# Fitting a nanobody to a DUF2325 domain

The site on this DUF2325 domain-containing protein from Bacillaceae posed a mixed chemical problem. Aromatic and aliphatic side chains lay among lysines, an arginine and acidic residues, spread over helices and loops. A binder had to cover nonpolar surface while leaving nearby charges either paired or in water.

Target sequence: MKTVLIVGGRRNKSFEKKGHEKQFRIMHHPAHVKQKKSKKYFESMIKQSDCIILYTDACSHQNMWDIRELSKSHQKPIVYPKGTGTSQALQLAREALEKKQIC

Starting nanobody (VHH) sequence: QVQLVESGGGLVQPGGSLRLSCAASRSIEILYFVGWYRQAPGKERESVASHVSGHPPKYADSVKGRFTISRDNAKNTVYLQMNSLKPEDTAVYYCTTDGLFSTRDSWGQGTQVTVSS

Backbone model:
């Protein structure tokens, strides 16, 4: 079972419900970041996940870059959904996980 | 695989402007993330500007209002327009990109920007 980390936005029961239907475990972090320990905290959650969904409008510029850089250094796929649709976001995560397996 | 070449750096006086270019070896329409970061000697790398396809650009607080990231798909080029330059902007500037679903990114060798009177 793959773990999907969702960063930003509000916790949404639809993510958990639809995530379980797709055989995903869902972790959520609000991206509300006053930062001094945030990079260490993000790294721990990213290491526990297999894919990151990042809502860029819900995080600071520095948090977005930190999460992206941590995801790349730990070889975790990261995707940036445009809208709030949970099914579309989870589909992006599935596609990213499938492409990582090829690479 | 995307190869990137940064250019447009140079020596400029405080208050001046420069436009950095990042030419890509492949179509930038497929590049999901584009961004610029900079590094001054003895300092940690600092993110400057980023653009994710379909989202507004984002900027570091230190450059907000002065710098603008943009893309020209026809020229396969990412730009960083830098206005009202300050000595604190002195650094080597690098562009970076990745495609949709990529776990790897690409970056160039950098271009030097020096702001001094």
């Amino acid at each position: 079972m793959k773990t999907v980390l969702i960063v930003g936005g509000r916790r949404n029961k639809s993510f958990e419900k639809k995530g379980h239907e797709k055989q995903f475990r869902i972790m959520h972090h609000p991206a509300h970041v006053k930062q001094k320990k945030s990079k260490k905290y993000f790294e721990s959650m990213i290491k526990q996940s297999d894919c990151i969904i990042l809502y860029t409008d819900a995080c600071s510029h520095q948090n977005m870059w930190d999460i992206r850089e941590l995801s790349k250094s730990h070889q975790k796929p990261i995707v940036y959904p445009k809208g709030t649709g949970t099914s579309q976001a989870l589909q992006l995560a599935r596609e990213a996980l499938e492409k990582k397996q090829i690479c | 695989q995307v190869q990137l070449v940064e250019s447009g750096g140079g020596l400029v006086q405080p208050g001046g402007s420069l436009r950095l270019s990042c030419a890509a070896s492949r179509s930038i329409e497929i590049l999901y993330f584009v961004g610029w970061y900079r590094q001054a000697p003895g300092k940690e790398r600092e993110s400057v500007a980023s653009h994710v396809s379909g989202h507004p650009p984002k900027y570091a607080d230190s450059v907000k209002g002065r710098f603008t990231i943009s893309r020209d798909n026809a020229k396969n080029t990412v730009y960083l327009q830098m206005n009202s330059l300050k000595p604190e902007d002195t650094a080597v500037y690098y562009c970076t990109t990745d495609g949709l679903f990529s776990t790897r990114d690409s970056w160039g060798q950098g271009t030097q920007v020096t702001v001094s009177s």

All structures and outcomes here were computed, and none was measured experimentally. Residues are numbered sequentially along each chain, without an antibody numbering scheme. Each trial was built on, and compared with, the best design up to that point, called the reference.

## The polar residues of CDR3

When D105V was put into the binder, predicted affinity held. Asp105 in CDR3 had formed a salt bridge with target Arg68, whereas valine found no steady partner, and binder Phe101 lost contact with target Val79. The bridge appeared dispensable, perhaps because binder Asp98 also paired with that arginine. The substitution was not kept.

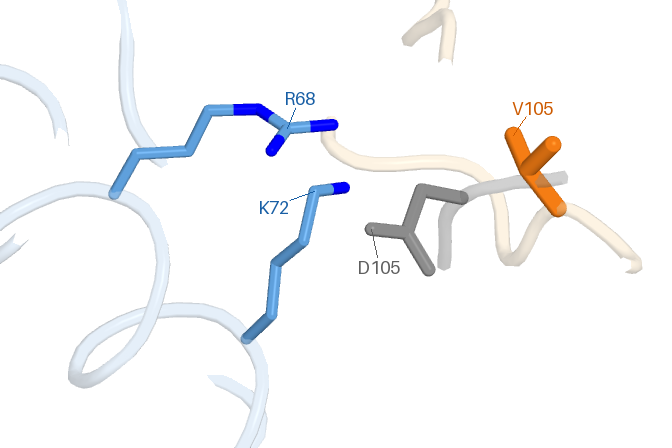
D105V beside target Arg68 and Lys72, with the old side chain gray, the new one orange and target residues blue. In every panel, a dashed line is a polar contact in that particular model; the text follows the consensus of the predictions, so the two can differ.

S102E had no appreciable effect on predicted binding and was set aside. This CDR3 position hydrogen-bonded to target Lys72 through its backbone, which glutamate did just as serine had.

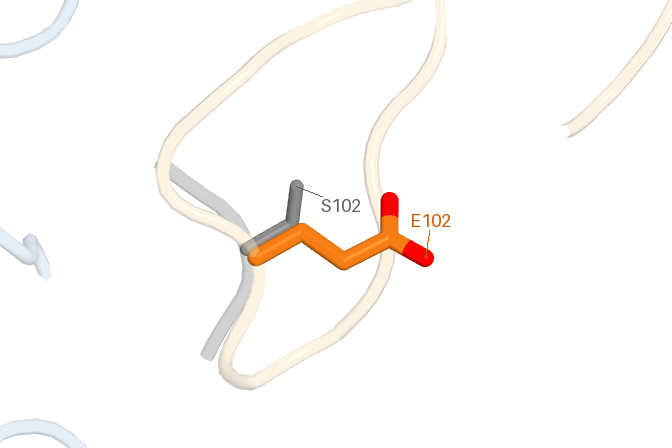
S102E, with no target residue near enough to draw.

## CDR2 and the neighbouring loops

With S50R applied, modelled binding was reduced, so serine stayed. Ser50 in CDR2 had rested against Trp65 on a target helix, and the variant could not be placed reliably. Arginine was probably too long for that space.

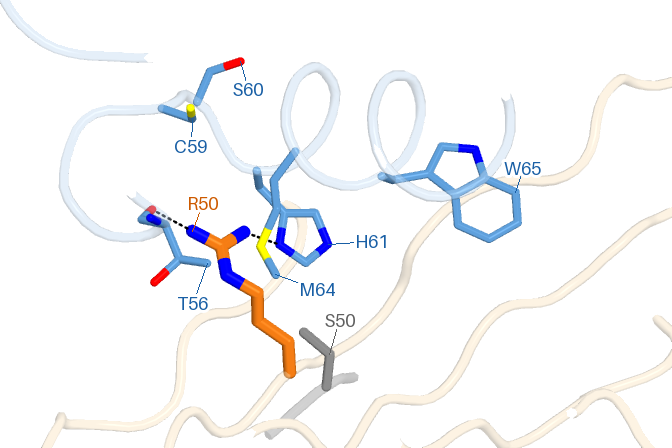
S50R among target residues including His61, Met64 and Trp65.

When P56H was introduced, computed affinity stayed level. Pro56 in CDR2 had only grazed target Asp57, and histidine made no lasting contact, suggesting a peripheral position. The reference was unchanged.

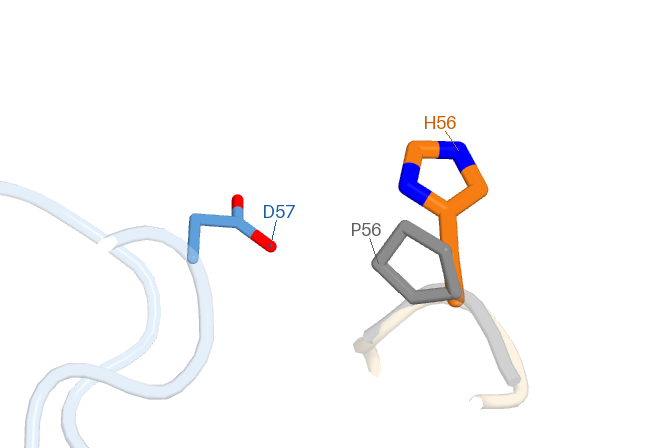
P56H near target Asp57.

D98Y greatly weakened predicted binding and was discarded. Asp98 in CDR3 had formed salt bridges with target Arg68 and Lys72, and with tyrosine no dependable binding arrangement emerged. A bulky neutral ring presumably could not replace a compact negative charge between these basic residues.

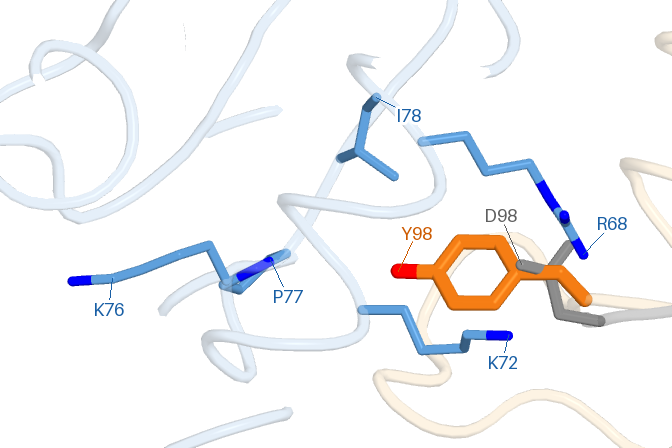
D98Y with target Arg68, Lys72 and Lys76 through Ile78.

With V52E/F101N applied, modelled binding was sharply reduced, and neither substitution was kept. Val52 in CDR2 had touched target Tyr80, while Phe101 in CDR3 had lain against target Val79, Glu95, Ala96 and Lys99. The variant's placement was uncertain. Both substitutions made a nonpolar contact residue polar, and this trial could not divide the blame.

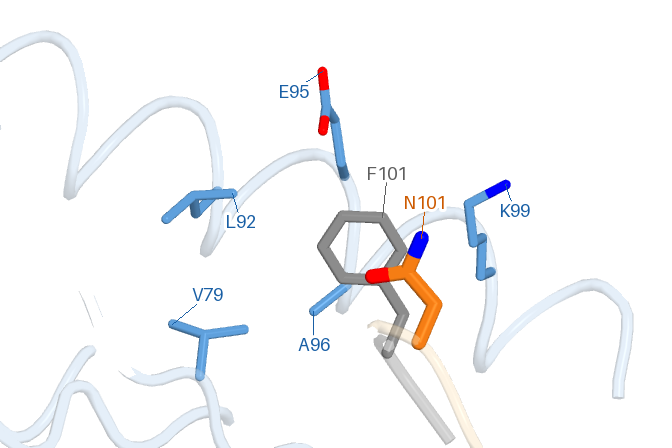
F101N, with the variant laid onto the earlier pose, near target Val79, Leu92, Glu95, Ala96 and Lys99.

When F33W/S102E went into the binder, predicted affinity held. In CDR1, tryptophan preserved the phenylalanine's contacts with target Trp65, Arg68 and Tyr80 and also reached Met64. Binder Glu102 retained the backbone bond to target Lys72. The larger ring fitted without evident benefit, and the pair was not adopted.

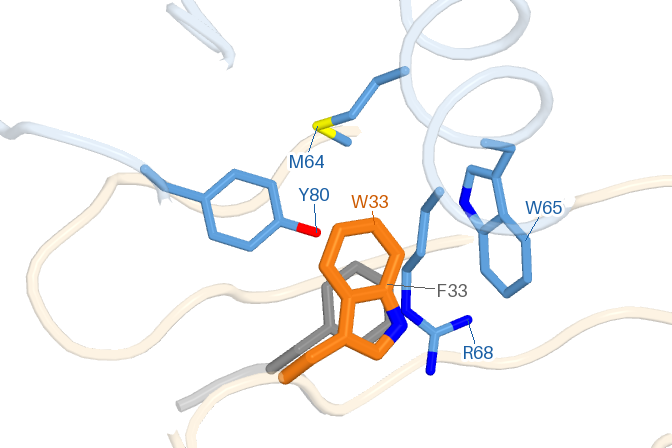
F33W with target Met64, Trp65, Arg68 and Tyr80.

S102D left computed binding about the same and was not retained. The backbone bond to target Lys72 survived again, although binder Phe101 lost target Val79. Side-chain identity seemed to matter little among the residues tried at binder position 102.

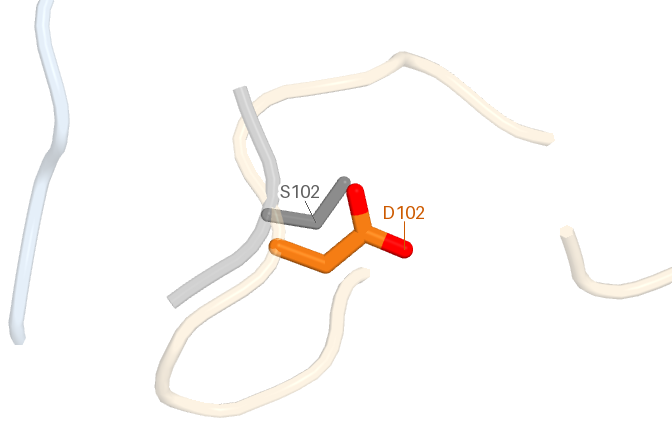
S102D, with no target residue within drawing distance.

With V52I applied, predicted binding was enhanced, and this design became the reference. Isoleucine packed against target Tyr80 as valine had. Elsewhere, the backbones of binder Gly54 and Ala60 gained hydrogen bonds to target Lys82 and His61 respectively, while binder Ser47 lost its bond to that histidine. The slightly larger side chain may have helped by reseating CDR2.

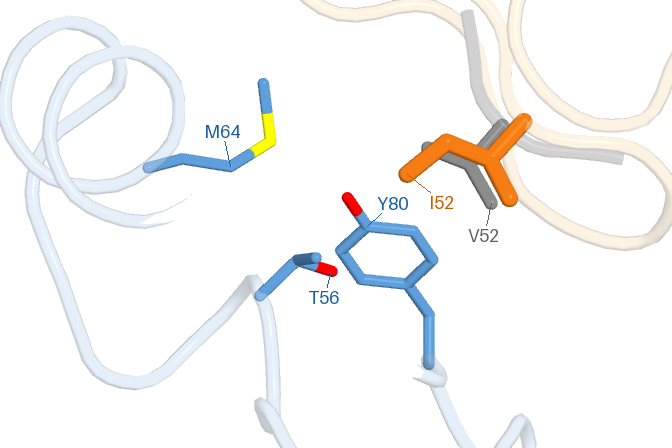
V52I with target Thr56, Met64 and Tyr80.

## CDR3 along the target's helix and loops

When D105N was introduced, modelled affinity held, and the reference stood. Asparagine touched target Arg68 but could not form a salt bridge. Like the earlier valine, it suggested that this CDR3 position did not need a charge.

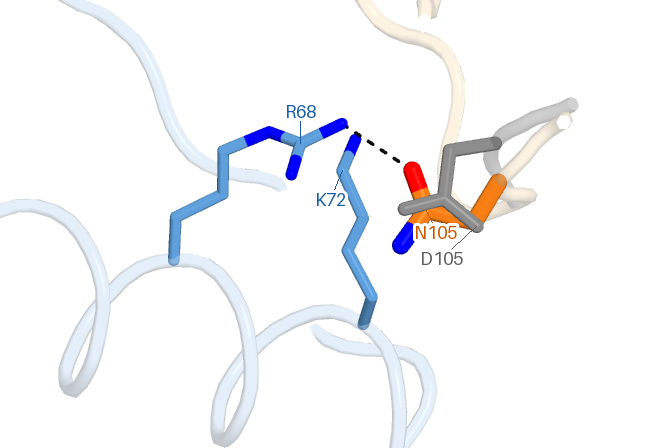
D105N beside target Arg68 and Lys72.

T103V improved predicted binding and was carried forward with V52I. Thr103 in CDR3 had contacted target Gln75 and Pro77. Valine kept both, added target Lys100 and Ile102, and formed a hydrogen bond between its backbone and that of target Gln101. Binder Phe33 also regained contact with target Tyr80. Exchanging a hydroxyl for a methyl changed size very little, so the gain plausibly came from a better match to nonpolar neighbours.

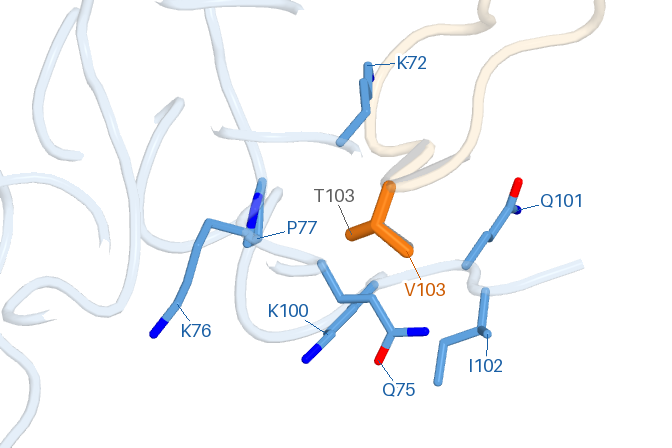
T103V among target residues including Gln75, Pro77, Lys100, Gln101 and Ile102.

## The CDR2 and CDR3 flanks

With K58I applied, modelled binding was maintained, leaving the reference unchanged. Lys58 in CDR2 had touched target Thr56 and formed a salt bridge with Asp57. Isoleucine instead packed against target Thr56, His61 and Met64, while binder Ser50 lost target Trp65. The gains and losses apparently cancelled.

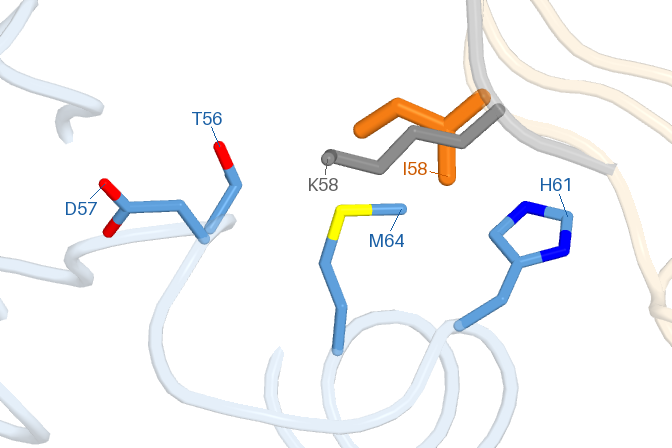
K58I with target Thr56, Asp57, His61 and Met64.

When F101E was put into the binder, predicted affinity fell, so phenylalanine stayed. It had packed against target Leu92, Glu95, Ala96 and Lys99, with a backbone hydrogen bond to target Gln101. Glutamate held no steady contact, and binder Asp105 lost its packing against target Arg68. A carboxylate was probably ill suited to a largely nonpolar patch bordered by another glutamate.

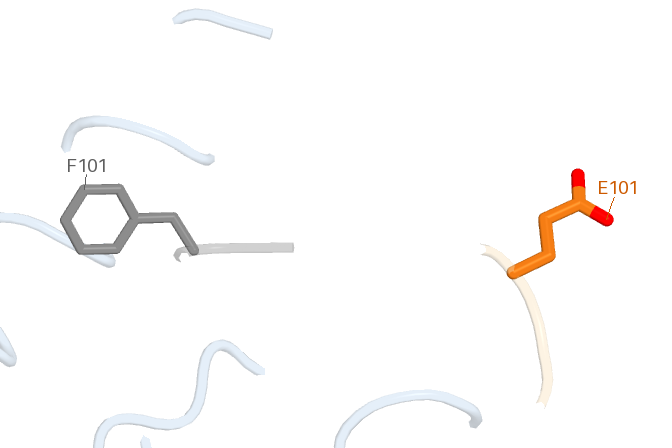
F101E, with the old binder laid onto the new pose and no target residue near enough to draw.

G54Y/F101Y weakened computed binding and was dropped. Gly54 in CDR2 had only brushed target Lys82, whereas tyrosine there met target Thr56 and Asp57. Binder Tyr101 kept the phenylalanine's packing partners and added target Val79, but lacked its backbone bond. The binder shifted, bringing Ile52 against target Thr56, Met64 and Trp65. Binder Tyr32 and Ser47 lost hydrogen bonds to target Tyr80 and Gln62 respectively, and binder Phe33 left that tyrosine. Either substitution could have caused the shift.

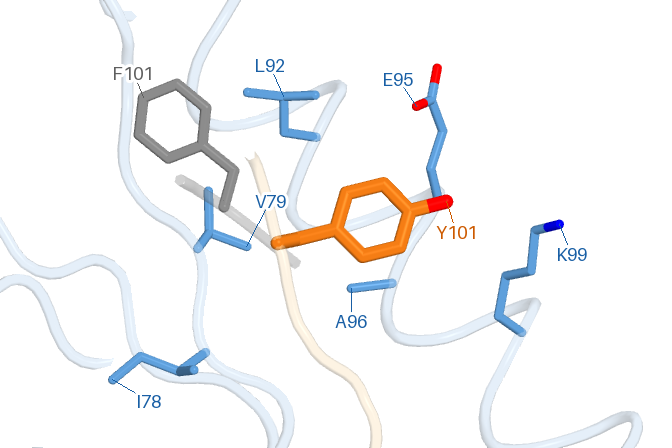
F101Y, with the old binder laid onto the new pose, near target residues including Val79, Leu92, Ala96 and Lys99.

With K58I/L100Q applied, predicted binding was enhanced, and both substitutions joined the reference. Binder Ile58 exchanged the lysine's contacts for packing against target His61 and Trp65. In CDR3, Gln100 lightly touched target Ile78 and Leu92, where leucine had lacked a steady partner. Framework residues Tyr37 and Ser47 gained hydrogen bonds to target Glu69, while binder Tyr32 lost its bond to target Tyr80 and binder Phe33 left target Trp65 and Tyr80. Because K58I alone had been neutral, L100Q seemed to contribute, by itself or in combination, although its faint contacts did not explain how.

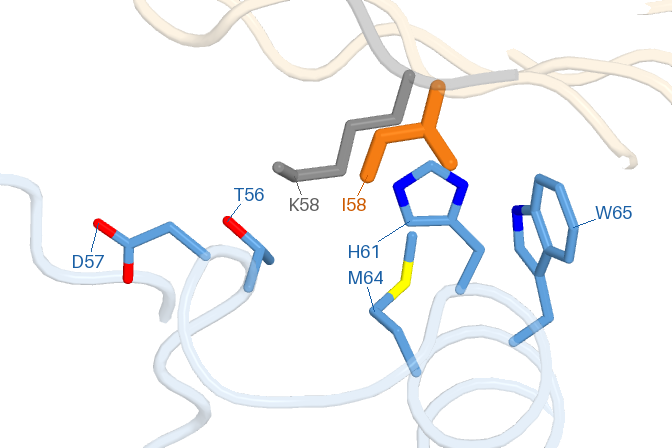
K58I with target Thr56, Asp57, His61, Met64 and Trp65.

When F101T/V103T was introduced, modelled affinity fell steeply, and the pair was rejected. Binder Thr101 retained only target Ala96, and binder Thr103 merely skimmed target Pro77 and Lys100. The backbone bonds to target Gln101 disappeared, as did the framework bonds to target Glu69. Earlier trials at these positions suggested that both substitutions could have contributed.

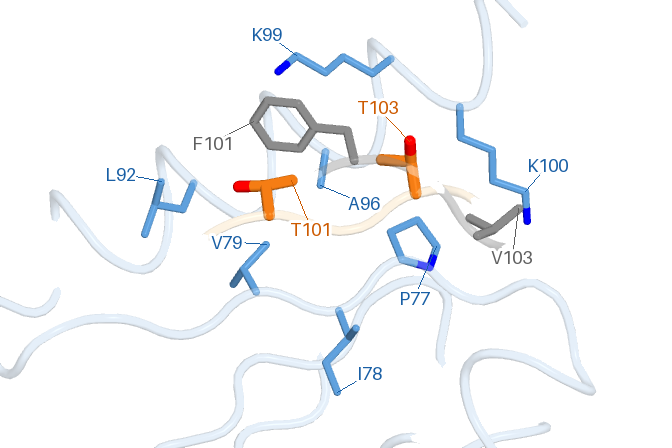
F101T/V103T with target residues including Pro77, Leu92, Ala96 and Lys100.

F101D greatly weakened predicted binding and was not kept. Of the phenylalanine's partners, aspartate retained only target Lys99. The binder moved, restoring CDR1 contacts with target Trp65 and Tyr80 but losing the framework bonds to target Glu69. As with glutamate, a charged group seemed unable to stand in for the ring.

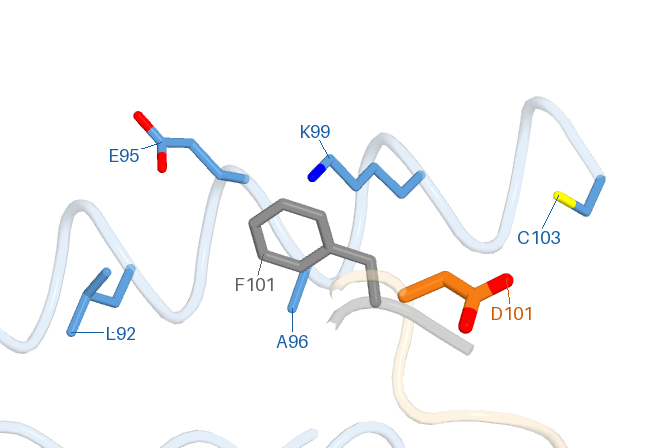
F101D with target Leu92, Glu95, Ala96, Lys99 and Cys103.

## The whole interface

The best design overall carried V52I/K58I/L100Q/T103V. It was predicted to bind far better than the starting nanobody, and its interface was modelled with confidence.

Final sequence: QVQLVESGGGLVQPGGSLRLSCAASRSIEILYFVGWYRQAPGKERESVASHISGHPPIYADSVKGRFTISRDNAKNTVYLQMNSLKPEDTAVYYCTTDGQFSVRDSWGQGTQVTVSS

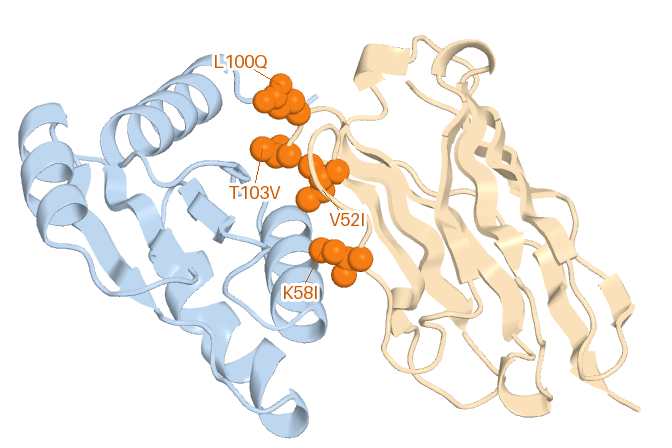
The final complex, with the target pale blue, the binder pale orange and side chains that differ from the start as orange spheres.

The predictions favored a CDR3 with aspartate at 98 to pair with target Arg68 and Lys72, phenylalanine at 101 against the target helix from Leu92 to Lys99, and valine at 103 beside target Pro77 and Ile102. In CDR2 they favored a small residue at 50 against target Trp65 and isoleucine at 52 against target Tyr80. Binder Ile58 was favored only together with Gln100, in a design whose framework engaged target Glu69.

Binder positions 33, 56, 102 and 105 tolerated the substitutions tried but offered no predicted gain. The models argued against arginine at 50, tyrosine at 98 and acidic residues at 101. Every variant lacking binder Phe101 fared worse, although only the acidic replacements were tested alone.